Student: The target is a thioredoxin family protein from Bacteroidales, possibly just one domain of it, and the starting design is a 94-residue minibinder.

Target: MTDRMEQSEKNVVEDSLSELYDYNTNKKSYEYTFLEFGSVGCHSCRQMEDVMETIKQEYGSRVNVVFINISLKKNRDFVDYFGIATIPTQVLLDKNGKEFFRHSGFLSAEDLSKHFVER

Starting design: NNVLEKYFKNVDDLKEAVEVEFDDTMRLAIQQGISEKNKNLLRTAYKNVMAVAKDPGSSKKEIAKKFKAFLAVLDKVKAKIQKRMMGLPDDDDQ

Folding the sequences together gives this model.
């Protein structure tokens, strides 16, 4: 997928994205945001359900776990902004909303959580 | 935890997602010559989940039940489509 977004479209997505990670916008002190791009019709995406639940249970106050259903029109700009080519895809954002990791396919909770263990 | 809450904030999002999955899968099913029997199973599963999703009297449990049934049929039809696209035989040739 090529980046065809105009800067004004990117700015709108970035504003929406700040509601997920930014304390000044949402009043939540998340250290990370975990975006899971998928669909309900994607069998391999459903394998990530237990992973997302595990991360919510173990890191819920530190990590915002967000499922981005690519079948919904309201999420198309996120798909375009991040250049999502396949599903499932995990994207990790730091507390400033900057992407620092991504993976396509199944990713276990153990492997995913290695990115949250920092000092 | 209700399975619907894991995927959807509201019923309108569920209906939109189900419609997209049905339309995309049915289009491919027609293109790949999937039998009327299997296409009708998908149509029926689609109608059943949409009926409970559109009814304001339906419980979340009723909607989840029909949604899970829809996903099961969707998976079966998509597997048959994939076999056809790969040139592999399946029972749908009958």
């Amino acid at each position: 997928m090529t980046d065809r977004m105009e800067q004004s479209e990117k700015n709108v997505v970035e504003d929406s994205l700040s509601e997920l990670y930014d304390y000044n916008t949402n009043k939540k002190s998340y250290e990370y945001t975990f975006l899971e791009f998928g669909s309900v019709g994607c069998h391999s995406c459903r394998q990530m359900e237990d992973v997302m639940e595990t991360i919510k249970q173990e890191y819920g106050s530190r990590v915002n776990v967000v499922f981005i259903n690519i079948s919904l029109k309201k999420n198309r700009d996120f798909v375009d902004y991040f250049g999502i080519a396949t599903i499932p895809t995990q994207v990790l954002l730091d507390k400033n909303g900057k992407e620092f990791f991504r993976h396509s396919g199944f990713l276990s909770a153990e492997d995913l959580s290695k990115h949250f263990v920092e000092r | 935890n209700n399975v619907l809450e894991k995927y959807f904030k509201n019923v309108d999002d569920l209906k939109e997602a189900v419609e997209v999955e049905f339309d995309d899968t049915m289009r491919l099913a027609i293109q790949q010559g999937i039998s009327e029997k299997n296409k009708n199973l998908l149509r029926t599963a689609y109608k059943n989940v949409m009926a409970v999703a559109k009814d304001p009297g339906s419980s979340k449990k009723e909607i989840a039940k029909k949604f899970k049934a829809f996903l099961a049929v969707l998976d079966k039809v998509k597997a048959k489509i994939q076999k056809r696209m790969m040139g592999l035989p399946d029972d749908d040739d009958q």

How does it sit?

Tutor: All structures and outcomes here are computed, not measured. The binder's Tyr7 (helix 1), Phe8 (the following loop), Phe67 and Leu71 (helix 4) gather around Val40 in a target loop. From helix 2, Asp13, Glu16, Val20 and Glu21 meet the target's Ser71 to Lys74, with Glu21 also reaching Ser39 and Gly41. On helix 4, Asp75 pairs with target Arg46, and Lys78 hydrogen-bonds to Gly41's backbone.

Student: What happens with K9E and D91P in the binder?

Tutor: This variant comes out ahead in the prediction and becomes the current lead. Both are loop positions. Lys9 has no steady partner, whereas Glu9 forms a salt bridge with target Lys74. Position 91 makes no lasting contact either way. The charge pairing is the likelier cause, though the substitutions aren't separated.

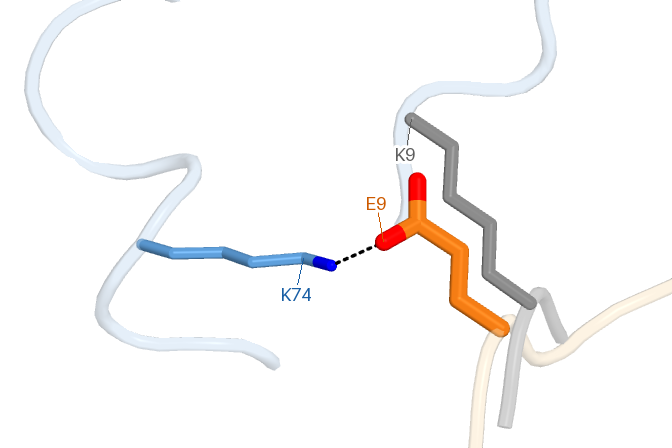
K9E beside target Lys74, with the old side chain gray, the new one orange and target residues blue. Dashes in these pictures mark polar contacts in a single prediction; a bond that most other predictions lack is treated as absent in the text.

Student: And E21Y with L74F?

Tutor: They come out behind, so neither stays. Tyr21 still hydrogen-bonds to target Ser39 and Gly41 and adds contact with Val40, but loses Glu21's bond to Ser71. On helix 4, Phe74 rests on Gly41, which Leu74 only grazes. Two rings may crowd this loop.

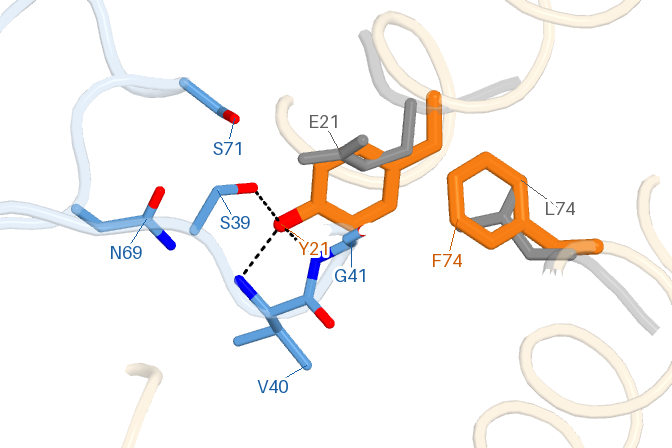
E21Y and L74F with target Ser39, Val40, Gly41, Asn69 and Ser71.

Student: What about K6R and L71I?

Tutor: The prediction is about level, and the current lead stands. On helix 1, Arg6 preserves Lys6's salt bridge to target Glu49 and packs against it. Ile71 keeps Leu71's contact with target Val40 and adds Arg46. Both retain the original chemistry, which may explain the tie.

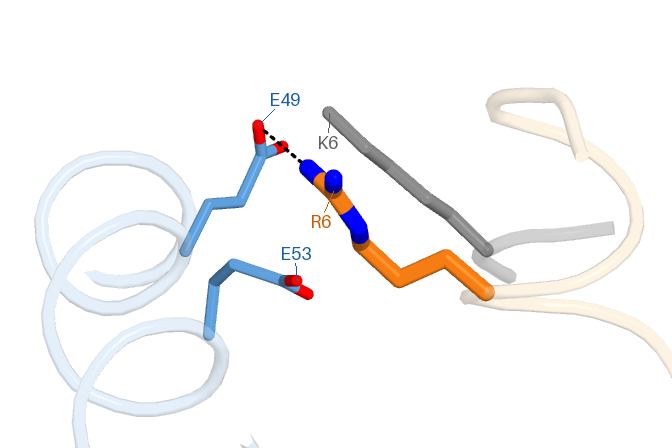
K6R with target Glu49 and Glu53.

Student: V20L, on helix 2?

Tutor: It falls behind. Leucine lies against target Ser71 just as valine does, so the contacts don't explain the loss.

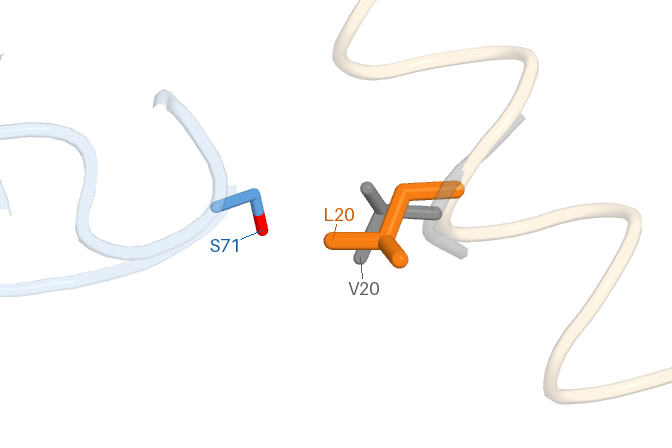
V20L beside target Ser71.

Student: How do E16Y and A17Y fare?

Tutor: Far behind, with no reliable pose predicted. In the current lead, Glu16 lies on target Leu72 and hydrogen-bonds to Lys73's backbone, while Ala17 just brushes Val40, Asn69, Ser71 and Leu72. Tyrosines may be too bulky for this stretch of helix 2.

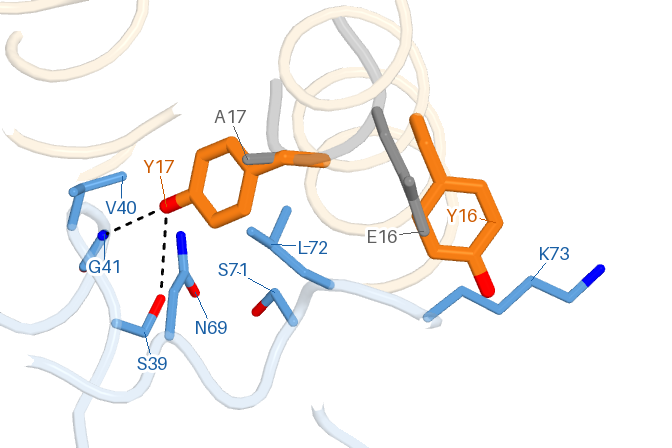
A17Y and E16Y near target Val40, Asn69, Ser71, Leu72 and Lys73.

Student: Y46F with D92G?

Tutor: That pair comes out ahead, and both are carried forward. Neither position 46, on helix 3, nor position 92, in the tail, touches the target steadily before or after. The interface contacts leave this gain unexplained.

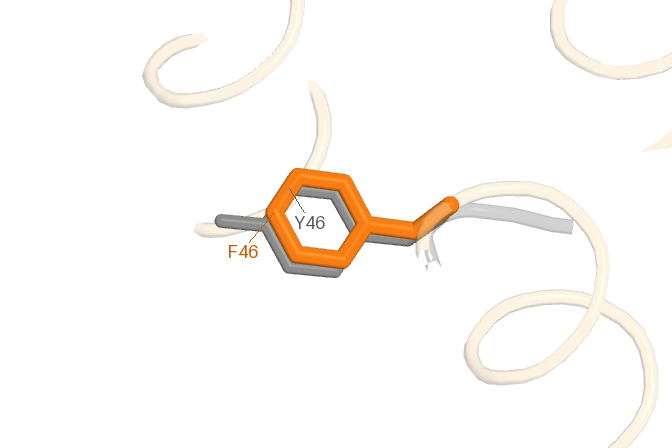
Y46F, with no target residue close enough to be drawn.

Student: What do Y7S and D13F do?

Tutor: They put the variant far behind, and its placement is uncertain. Tyr7 covers target Val40 and Phe67 and hydrogen-bonds to Glu49; Asp13 rests on Leu72 and pairs with Lys74. Serine lacks the ring and phenylalanine the charge, so either could be responsible.

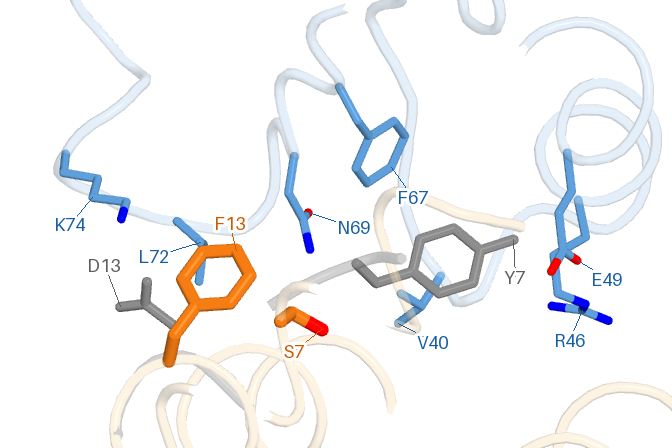
D13F and Y7S laid onto the earlier design's pose, near target Val40, Glu49, Phe67, Leu72 and Lys74.

Student: And E16Y alone?

Tutor: It comes out far behind, without a dependable pose, so this substitution is damaging even with Ala17 intact. Glu16's carboxylate can accept a hydrogen bond from target Lys73's backbone while its stem lies on Leu72. A rigid, uncharged ring probably can't reproduce that fit.

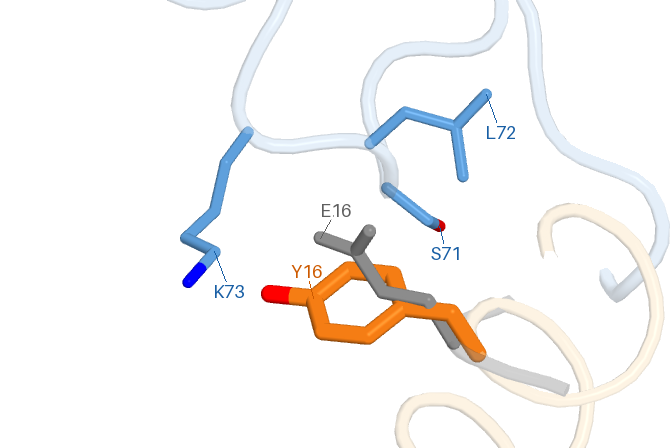
E16Y with target Ser71, Leu72 and Lys73.

Student: L71N?

Tutor: The prediction puts it far behind. Leu71 packs against target Val40, but Asn71 hardly reaches Val40 or Arg46, and binder Glu21 loses its bond to Gly41's backbone. Since isoleucine was tolerated alongside K6R, this position appears to need a nonpolar side chain.

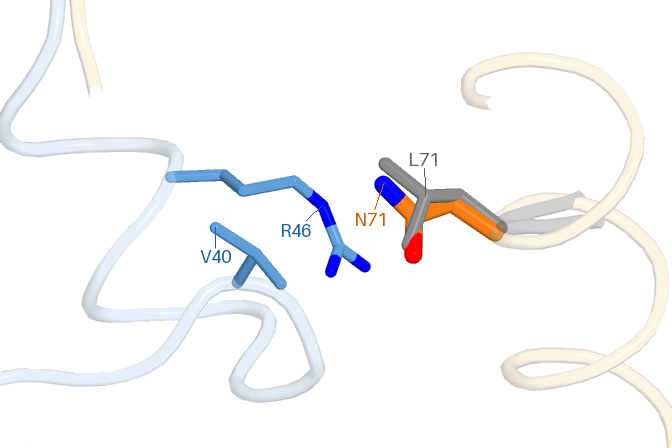
L71N with target Val40 and Arg46.

Student: Suppose E16Y comes with D75S.

Tutor: That lands far behind, with no trustworthy placement. Serine can't make Asp75's salt bridge to target Arg46, but E16Y does comparable damage alone, so the cost of D75S is unknown.

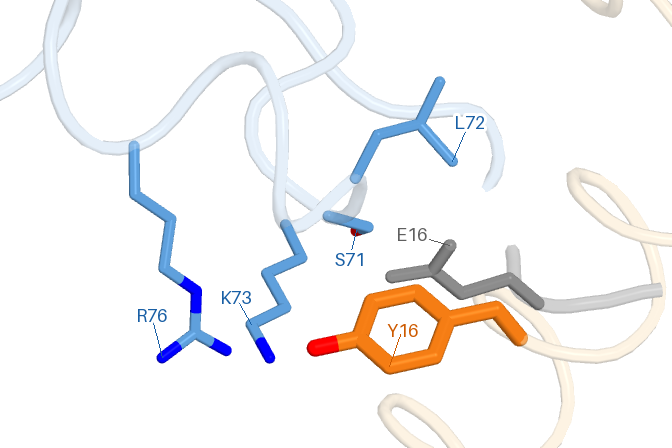
E16Y with target Ser71, Leu72, Lys73 and Arg76.

Student: What about E16D and E21D?

Tutor: They finish far behind, and the pose is uncertain. Both keep their charge but are one carbon shorter. Glu16 reaches target Lys73's backbone, and Glu21 reaches Ser39, Gly41 and Ser71. Hydrogen bonds depend on distance, so length probably matters at one position or both.

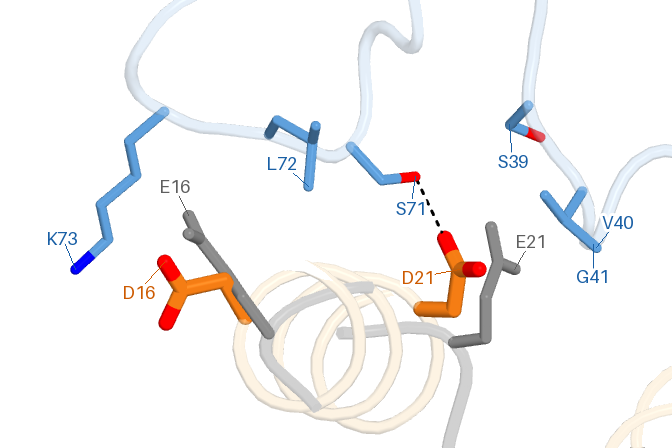
E21D and E16D near target Ser39, Gly41, Ser71, Leu72 and Lys73.

Student: F8A with E16K?

Tutor: This variant is far behind and can't be placed reliably. Alanine removes the ring that Phe8 sets against target Val40. Lysine replaces Glu16's hydrogen-bond acceptor with a positive charge near target Lys73. Either change might disrupt the fit.

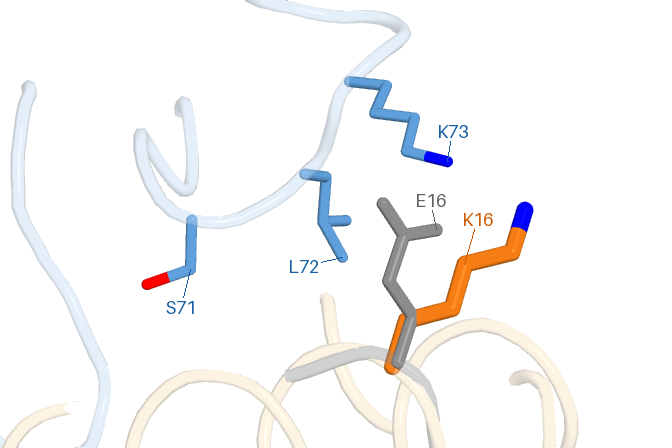
E16K laid onto the earlier design's pose, with target Ser71, Leu72 and Lys73.

Student: And F8L with K78Q?

Tutor: These come out behind. Gln78 keeps Lys78's bond to target Gly41's backbone, but Leu8 loses Phe8's contact with Val40. Helix 1 also changes partners: Lys6 and Tyr7 lose their bonds to target Glu49, Tyr7 bonds to Asn69, and Val3 meets target Phe67. The missing ring is the likelier cause, though it isn't isolated.

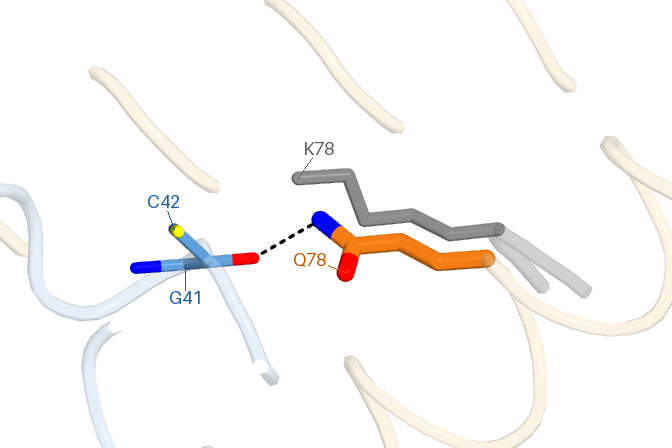
K78Q with target Gly41 and Cys42.

Student: How does K6L do?

Tutor: It comes out ahead and becomes the current lead. Leu6 gives up the salt bridge to target Glu49 but packs against Glu49, Met52 and Glu53. Binder Asp13 gains packing on Lys74, while Tyr7's hydrogen bond to Glu49 and Glu21's to Ser39 and Ser71 disappear. Covering methionine and the glutamates' nonpolar stems seems worth more than an ion pair that competes with water.

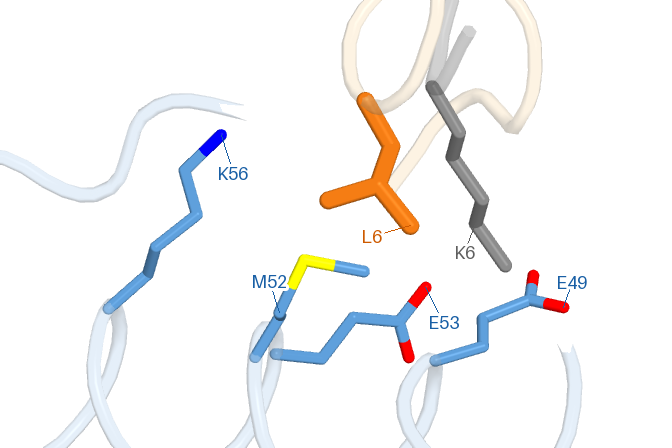
K6L with target Glu49, Met52, Glu53 and Lys56.

Student: L6F together with V20I?

Tutor: The pair drops behind. Phe6 touches target Glu49 and Met52 but misses Glu53, although Tyr7 regains its bond to Glu49. Ile20 still lies on target Ser71. The ring may fit less well, but leucine at 20 also lost ground, so either substitution could account for this.

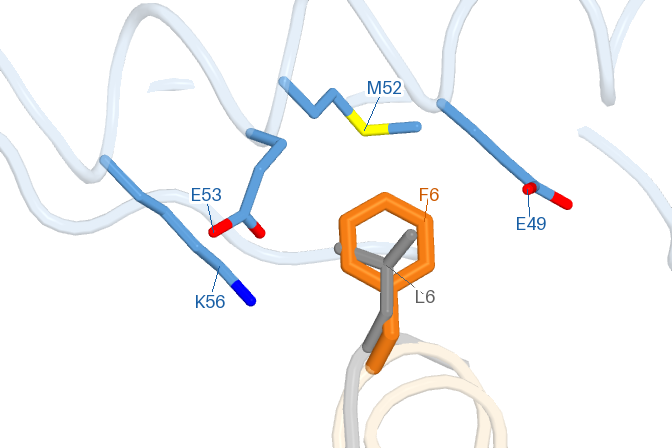
L6F with target Glu49, Met52, Glu53 and Lys56.

Student: V3H and E9W?

Tutor: They come out behind the current lead. His3 packs against and hydrogen-bonds to target Glu49, which Val3 only skims, and Tyr7's bond to Glu49 returns. Trp9 lies on target Val66 and Lys74 but forfeits Glu9's salt bridge. That lost charge may outweigh the added contacts.

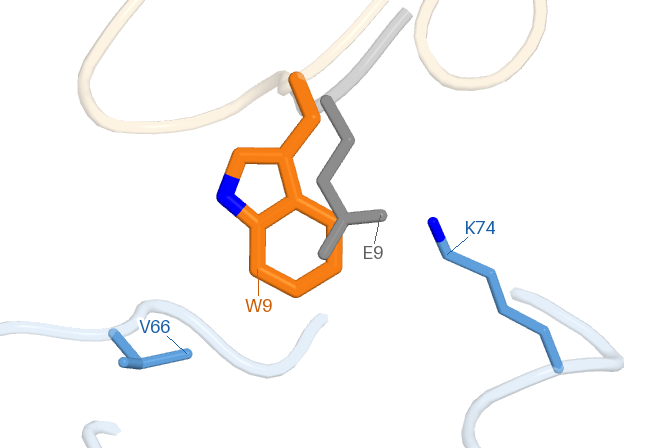
E9W with target Val66 and Lys74.

Student: What of D13G and A17V?

Tutor: Far behind, with no convincing pose. Glycine removes Asp13's packing on target Leu72 and Lys74, along with its salt bridge, and tends to loosen helices. Valine adds bulk where Ala17 sits close to target Val40, Asn69 and Leu72. Their effects can't be separated.

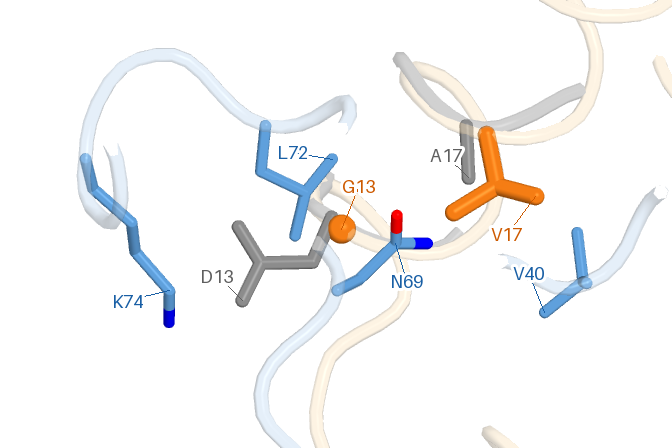
A17V and D13G laid onto the earlier design's pose, with target Val40, Asn69, Leu72 and Lys74.

Student: And E21R with K78N?

Tutor: The variant comes out far behind. Arg21 still touches target Gly41 but loses Glu21's backbone bond there and its contact with Val40. The shorter Asn78 scarcely reaches Gly41, where Lys78 makes a hydrogen bond. Tyr7 recovers its bond to Glu49, but losing the grip on Gly41's backbone probably matters more.

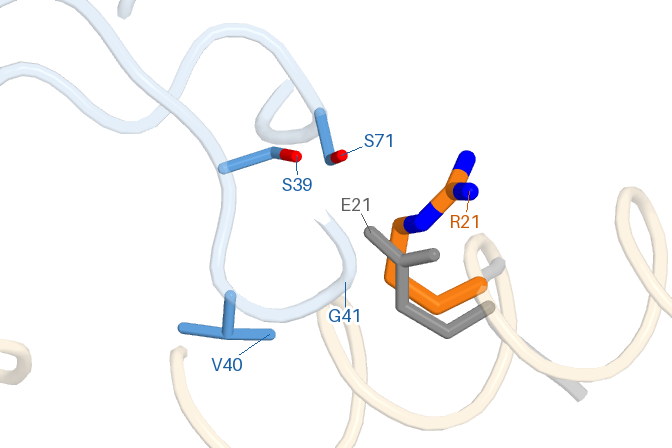
E21R with target Ser39, Val40, Gly41 and Ser71.

Student: Which design is best overall?

Tutor: The one carrying K6L, K9E, Y46F, D91P and D92G. It comes out far ahead of the start in the prediction, with a confidently modelled interface.

Final design: NNVLELYFENVDDLKEAVEVEFDDTMRLAIQQGISEKNKNLLRTAFKNVMAVAKDPGSSKKEIAKKFKAFLAVLDKVKAKIQKRMMGLPDPGDQ

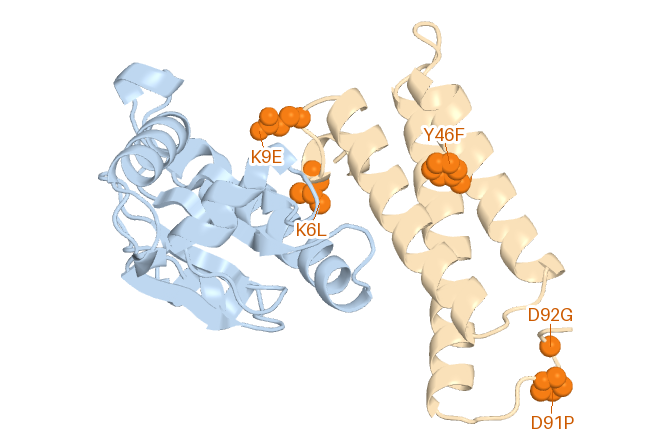
The final complex, with the target pale blue, the binder pale orange and side chains that differ from the start as orange spheres.

Student: So what does this target want from a binder?

Tutor: The predictions favor a nonpolar cluster around target Val40, made by the binder's Tyr7, Phe8, Phe67 and Leu71, plus leucine at position 6 against the target's Met52 and neighbouring glutamates. They favor acids at binder positions 9 and 13, facing Lys74, and glutamate at 16, reaching Lys73's backbone. Binder Glu21 and Lys78 hold Gly41's backbone, and Asp75 pairs with Arg46, though its importance is unresolved.

The clearest things to avoid in the binder are tyrosine at 16, asparagine at 71 and leucine at 20. Paired substitutions also caution against shrinking the rings at 7 and 8, enlarging Ala17, and shortening or reversing the acids on helix 2.